User: The target is an OsmC family protein from Candidatus Binatus sp.

Target sequence: MPATDSSQEPRHHRDVTVDAVGNSLNAEVKYGAMRWRLSGEDPAALDPVSSFLGALGGCLLMSLRVAARVRKVELGRSSVHVRANEKGHLREIKVELQVESNANDEQLHRLVEVAERGCHIRNLIRDEIAFGLTVTRISALRAASEEHG

Starting minibinder: QIDIDLFAAPSSNKKNGYRQALRRPDGSVVLMQITPEEVEEYDKEPDESSGLTDKELVDLIKKIL

Co-folded model of the target and the binder:
Amino acid sequence: MPATDSSQEPRHHRDVTVDAVGNSLNAEVKYGAMRWRLSGEDPAALDPVSSFLGALGGCLLMSLRVAARVRKVELGRSSVHVRANEKGHLREIKVELQVESNANDEQLHRLVEVAERGCHIRNLIRDEIAFGLTVTRISALRAASEEHG
Amino acid sequence: QIDIDLFAAPSSNKKNGYRQALRRPDGSVVLMQITPEEVEEYDKEPDESSGLTDKELVDLIKKIL
Repeated sequence: MPATDSSQEPRHHRDVTVDAVGNSLNAEVKYGAMRWRLSGEDPAALDPVSSFLGALGGCLLMSLRVAARVRKVELGRSSVHVRANEKGHLREIKVELQVESNANDEQLHRLVEVAERGCHIRNLIRDEIAFGLTVTRISALRAASEEHG
Repeated sequence: QIDIDLFAAPSSNKKNGYRQALRRPDGSVVLMQITPEEVEEYDKEPDESSGLTDKELVDLIKKIL
């Protein structure tokens, strides 16, 4: 039997290993060759909740860019700010998407609606959690005329 | 800074429709909504630019990501 058959590339799966760091509240996340740290005790380090907020923001942003690409709507620079504020547990999440585009309000709103529906991580958030989404449109024409950077 | 006015409205989902605050370059803010009826309509009508319905695009996003 060929031993190399067990080395077949995964087709499409999401698989991570998280190892404790000694007796601390620190962990190392491993995905393929990638490594990063989470901390439940260092206030200057990335904590699990903030890591989740980053994943949510990334998912929404990438979903928006896929939708725009398919619908042939040009987007310039884009970013997302995700904030959760609660006492003792997650009760509310606020998302602000900032996007350079000359798309009109209806086009952009519809793209964001599709992106929200298509975002796996957004779909995992229970309806009981207050979820607010703001889209800040920066005109590509305005951005060019106002000096970039 | 995230605008807290969004918490005055029910959460976006298929039952309530999808609501967003849209901030324009001049700083003005509008609340935009796609009603559940509009979501249903858009899920059935292919968009001219792509040839995909909204549902097909949602499914494509889920497949890619």

Advisor: All structures and mutation effects here are inferred from computational predictions, not measured.

User: What does Q33D+K62S+I64N do to the binder?

Advisor: Gln33's backbone hydrogen-bonds to target His109; in the binder's second helix, Lys62 rests against target Gly118 and His120, and Ile64 grazes Val66. This mutant ranks worse than the start. Ser62 trades packing for a hydrogen bond to Gly118, Asn64 disengages, and two backbone bonds to His109 disappear. Any of these losses could contribute.

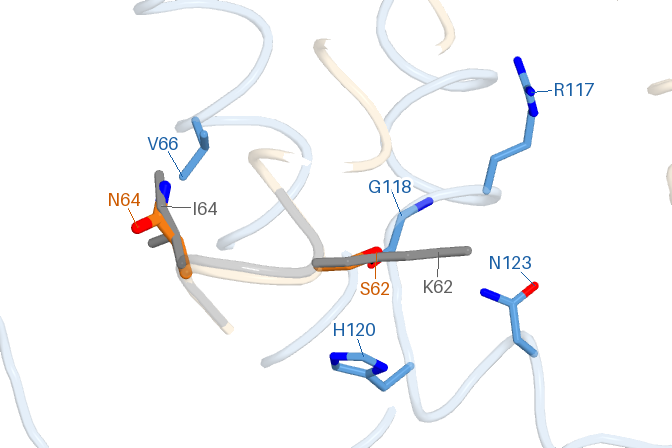
K62S and I64N near target Val66, Gly118 and His120, with old side chains gray, new ones orange and target residues blue. Here and below, any dashes link polar atoms that lie close in one sampled model; a bond that most other predictions lack is treated as absent in the text.

User: What about I4W+Y18V+L22I?

Advisor: Ile4 has no stable partner; on the binder's first strand, Tyr18 covers target Glu113, Glu116 and Arg117, and Leu22 meets Asp105. Predicted binding is reduced. Trp4 and Ile22 add contacts, but Val18 reaches only Glu113, and binder Ala21 loses its backbone bond to target Leu133, perhaps outweighing those gains.

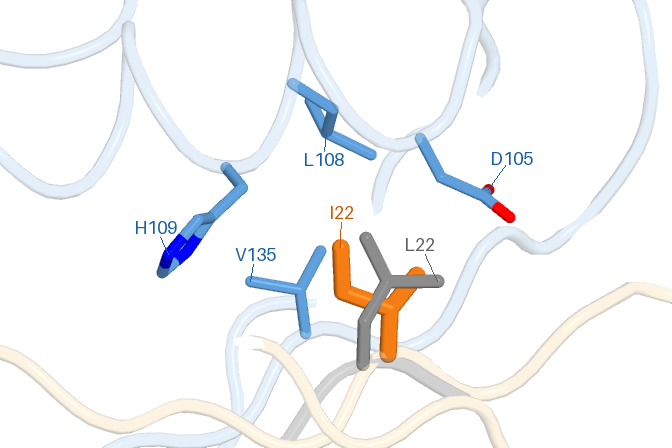
L22I near target Asp105, His109 and Val135.

User: And Q20L+P25I?

Advisor: Gln20 hydrogen-bonds to target His109 and lies against Val112 and Leu133, while binder Pro25 touches target Arg137 and Ser139. The pair is predicted to strengthen binding and becomes the current lead. Leu20 gives up the hydrogen bonds but adds target Val135, and Ile25 keeps proline's partners. Leucine plausibly suits this largely hydrophobic patch, though neither mutation is tested alone.

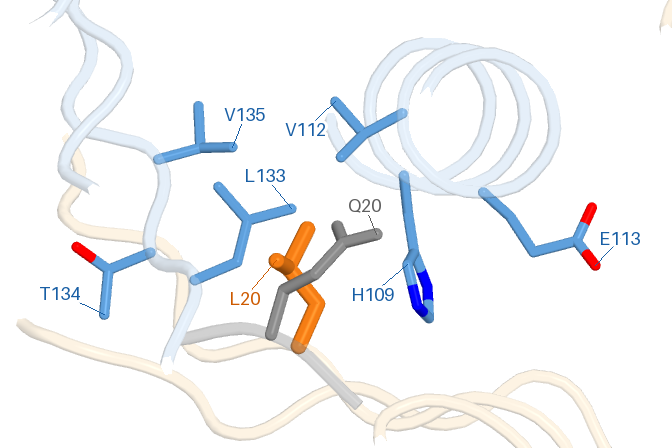
Q20L among target His109, Val112, Leu133 and Val135.

User: What happens on adding I34T+E45T+K63S?

Advisor: Ile34, on the second strand, contacts target His109, Arg110 and Glu113. Binder Glu45 has no lasting contact, and Lys63 brushes target Glu9. Predicted binding is improved, so all three join the current lead. Thr34 hydrogen-bonds to His109 and Glu113, suggesting that a hydroxyl fits this polar spot. The other two make no stable contact but could act indirectly.

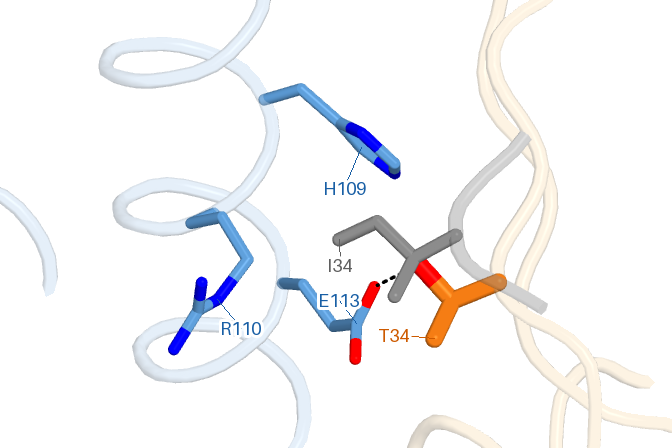
I34T beside target His109, Arg110 and Glu113.

User: How does S12T+K14Y+R23K fare?

Advisor: Ser12's backbone bonds to target Arg122, Lys14 sits near the target's like-charged Arg117, and Arg23 pairs with the target backbone at Val135 and Arg137. The mutant is inferior by the score. Lys23 preserves the pairing and Tyr14 leans on Arg117, but Thr12 switches to target Asp127, which loses its bonds to binder Ser11 and Asn13. That loop rearrangement may be the cost.

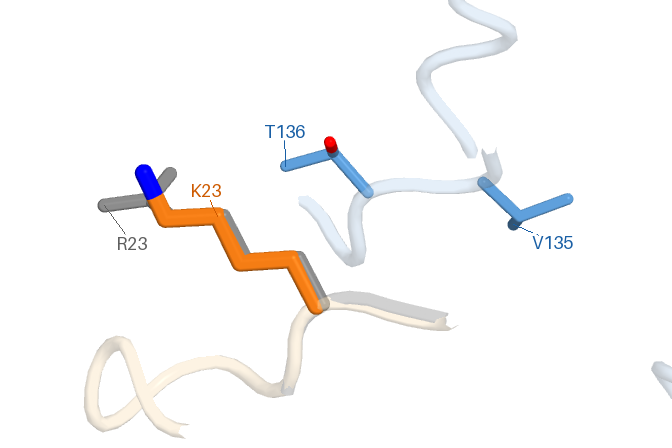
R23K beside target Val135 and Thr136.

User: What about V58E+I61Q?

Advisor: On the second helix, Val58 contacts target Val114 and Arg117, and Ile61 nestles among target Ser63, Val66, Val114 and Gly118. Predicted binding is sharply reduced. Glu58 forms a salt bridge with Arg117 and Gln61 hydrogen-bonds to target Ser63, but these probably cannot repay stripping water from polar groups against a mostly nonpolar surface.

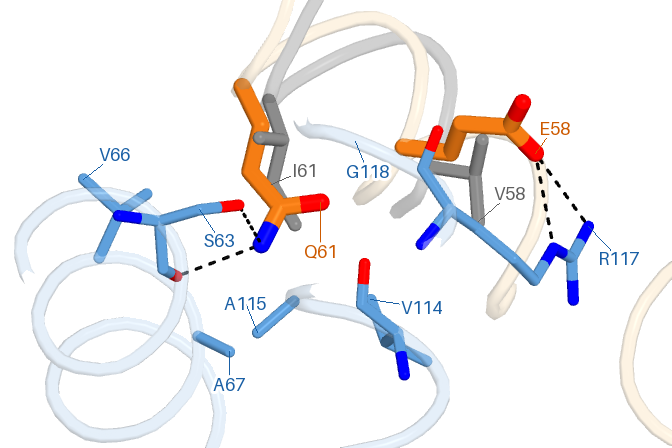
V58E and I61Q facing target Ser63, Val66, Val114 and Arg117.

User: And A8R+A21P+R24E?

Advisor: Ala8 has no steady partner, Ala21 pairs with the backbone of target Leu133 and Val135, and Arg24 forms a salt bridge with target Asp105. This mutant ranks far worse. Arg8 finds no partner, the pairing and bridge vanish, and the binder shifts. Proline lacks the amide hydrogen used in strand pairing, and Glu24 may repel Asp105, so both are suspects.

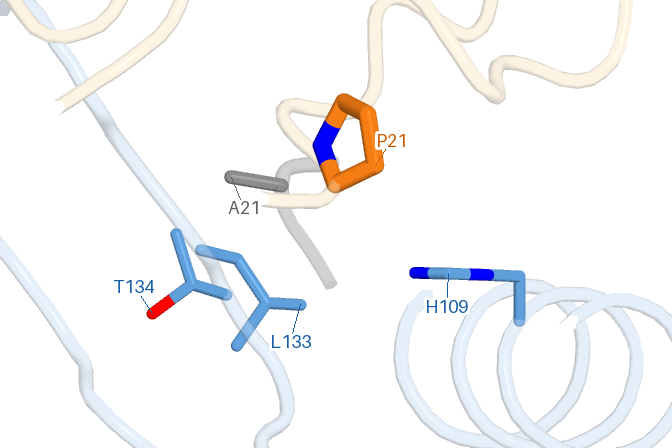
A21P near target His109, Leu133 and Thr134.

User: What does L20A+D54N+L65Q do?

Advisor: Leu20 occupies the patch around target Val112, Asp54 bridges target Arg71 and Arg110, and Leu65 lies on target Met62 and Ser63. The combination is predicted to weaken binding. Ala20 retains only target Leu133, Asn54 swaps its salt bridges for a hydrogen bond to Arg71, and Gln65 replaces packing with bonds to target Ser63 and His120. Lost nonpolar contact and lost charge could both matter.

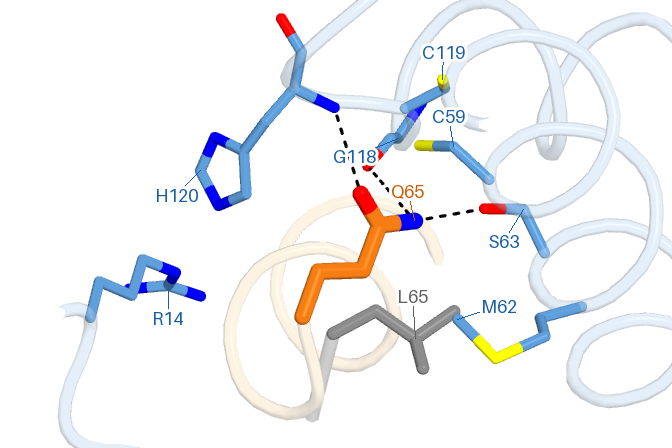
L65Q near target Arg14, Met62, Ser63 and His120.

User: How about Y42W+T53S+L65G?

Advisor: Tyr42, on the first helix, rests on target Arg110, Thr53 skims target Arg71, and Leu65 covers target Met62 and Ser63. The mutant ranks worse. Trp42 keeps Arg110 and Ser53 gains a backbone bond to Arg71, but Gly65 retains only its backbone bond to target Arg14. The missing leucine side chain is a likely cause.

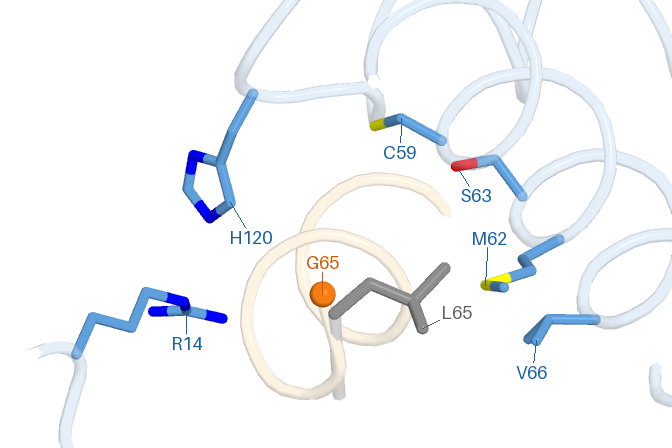
L65G near target Arg14, Met62 and Ser63.

User: And Y18E+K62I?

Advisor: Tyr18 spans target Glu113, Glu116 and Arg117, while Lys62 meets target Gly118 and His120. The pair is predicted to diminish binding greatly. Ile62 preserves lysine's contacts, whereas Glu18 loses its hold, plausibly because the ring is gone and the target's glutamates repel it.

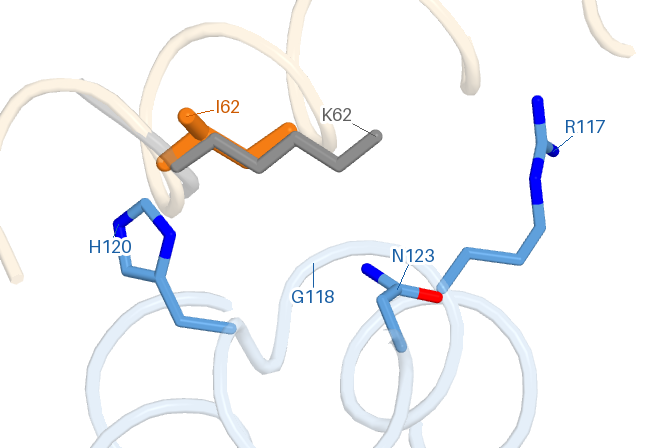
K62I beside target Gly118 and His120.

User: What comes of L20I+L22S?

Advisor: Leu20 touches target His109, Val112, Leu133 and Val135, and Leu22 sits against target Asp105. Predicted binding is reduced. Ile20 exchanges Val135 for target Glu113, and Ser22 hardly reaches the target. Altered branching at one position or lost bulk at the other may loosen the fit.

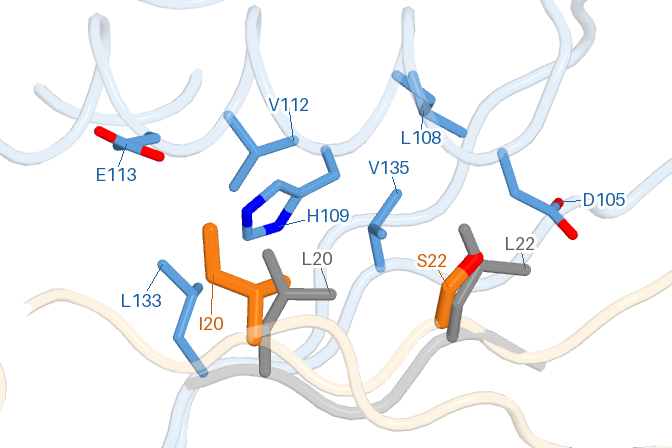
L20I and L22S near target Asp105, Val112, Leu133 and Val135.

User: What about A21F+R23Q+V39Y?

Advisor: Ala21 and Arg23 pair with the target strand from Leu133 to Arg137, and Val39 grazes target Glu113 and Arg117. This mutant is inferior by the score. Gln23 keeps its pairing and Tyr39 hydrogen-bonds to Glu113 and Arg117, but Phe21 loses the Leu133 bond and contact with target Thr134. Poorer strand pairing may outweigh the additions.

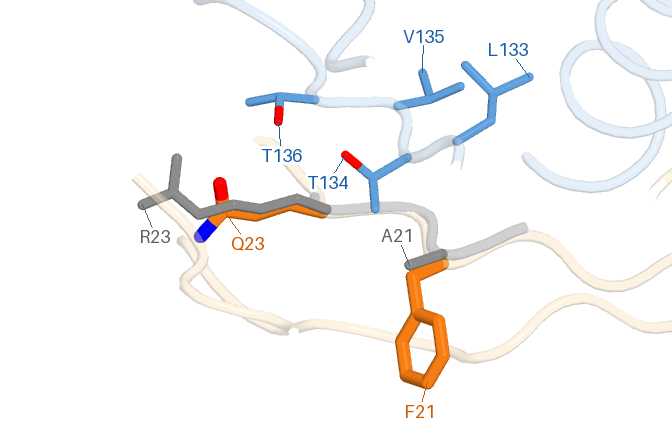
A21F and R23Q along target Leu133 to Thr136.

User: How does S12N+A21H+M32K fare?

Advisor: Ser12's backbone bonds to target Arg122, Ala21 pairs with target Leu133 and Val135, and Met32 contacts target Asp105 and His109. The set is predicted to boost binding and joins the current lead. Asn12 hydrogen-bonds to target Glu116, His21 preserves the pairing, and Lys32 keeps only His109. Binder Leu22 also gains target Leu108 and Val135. The new bond and repacking may help, but no single mutation can be credited.

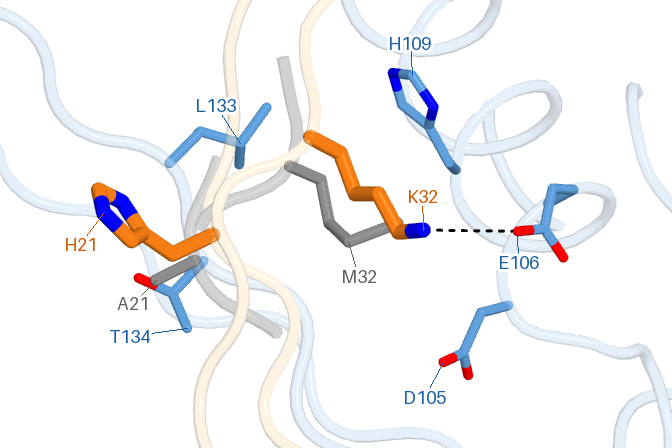
A21H and M32K near target Asp105, His109, Leu133 and Thr134.

User: And L6P+T53S+S63K?

Advisor: Leu6 touches target Glu92 and Gly132, Thr53 brushes target Arg71, and binder Ser63 has no stable partner. Predicted binding is essentially unchanged, so the current lead stays. Pro6 loses its contacts, Ser53 still skims Arg71, and Lys63 remains free, suggesting that these side chains contribute little.

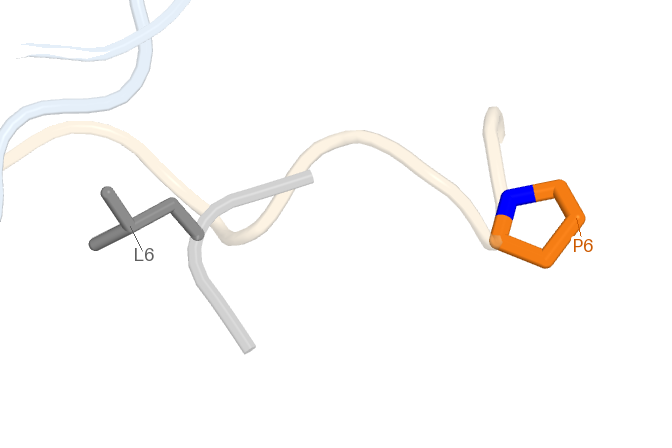
L6P, with the old binder laid onto the new pose.

User: What does S11D+Y42W+K62Q do?

Advisor: Ser11 hydrogen-bonds to target Asp127's backbone, Tyr42 meets target Arg110, and Lys62 lies against target Gly118 and His120. The mutant ranks far worse. Trp42 and Gln62 keep their partners, but Asp11 puts negative charge beside Asp127, and binder Asn12 loses target Glu116. Repulsion may dislodge this loop.

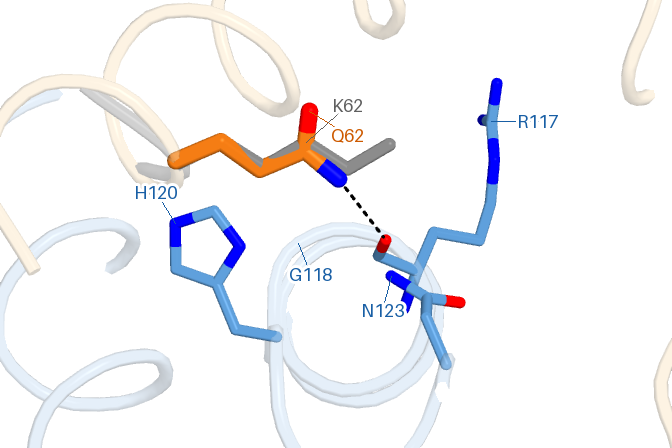
K62Q near target Arg117, Gly118 and His120.

User: How about R24W+L57A+I64V?

Advisor: Arg24 bridges to target Asp105, Leu57 sits among target Ala67, Val70, Arg71 and Val114, and Ile64 grazes target Arg11 and Val66. These are predicted to weaken binding substantially. Trp24 replaces the salt bridge with packing and a hydrogen bond, Val64 stays peripheral, and Ala57 scarcely reaches the target. An emptied hydrophobic site is a likely reason, perhaps alongside the lost bridge.

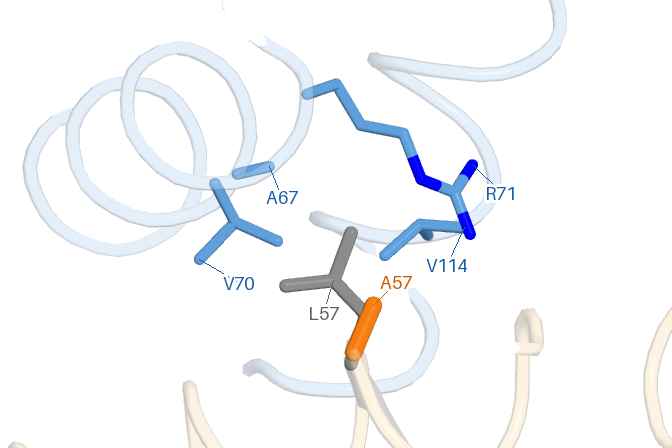
L57A facing target Ala67, Val70, Arg71 and Val114.

User: And Y18D+Y42R+D43E?

Advisor: Tyr18 covers target Glu113, Glu116 and Arg117, Tyr42 touches target Arg110, and Asp43 bridges to Arg117. Predicted binding is greatly reduced. Arg42 gains salt bridges to target Glu106 and Glu113, and Glu43 keeps its own, but Asp18 disengages and the binder shifts. As with Y18E, replacing the ring with an acid probably hurts.

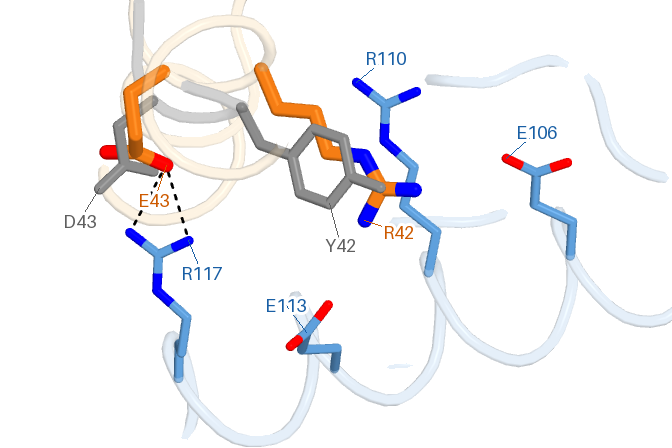
Y42R and D43E near target Glu106, Arg110, Glu113 and Arg117.

User: Which design ranks best overall?

Advisor: The current lead, carrying S12N+Q20L+A21H+P25I+M32K+I34T+E45T+K63S, ranks far better than the start and has a confidently predicted interface.

Its sequence: QIDIDLFAAPSNNKKNGYRLHLRRIDGSVVLKQTTPEEVEEYDKTPDESSGLTDKELVDLIKSIL

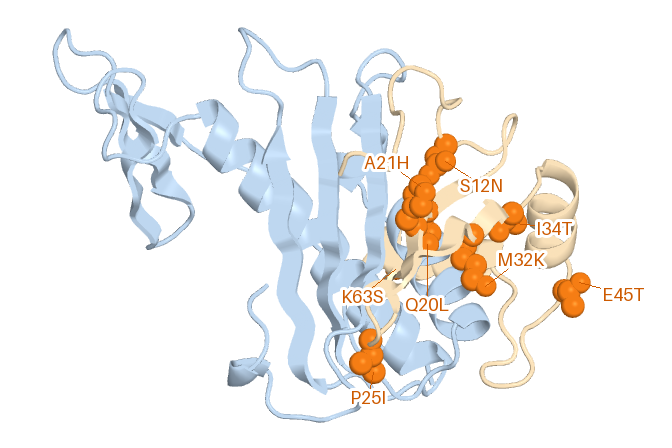
The final complex, with the target pale blue, the binder pale orange and side chains that differ from the start as orange spheres.

User: What does this target want from a binder?

Advisor: The mutations come in groups, so individual preferences are inferences. The predictions favor a binder strand whose positions 21 and 23 pair with the backbone of target Leu133, Val135 and Arg137, supported by tyrosine at 18 and leucines at 20 and 22. They also favor hydrophobic side chains at binder positions 57, 58, 61 and 65, against the target helices bearing Met62, Val66, Val70 and Val114.

Around these, the favored polar pairs are binder Ser11 with target Asp127, Asn12 with Glu116, Arg24 with Asp105, Thr34 with His109 and Glu113, and Asp54 with Arg71 and Arg110. The predictions argue against acids at binder positions 11 and 18, proline at 21, and shrinking the hydrophobic anchors or making them polar, even when new hydrogen bonds appear.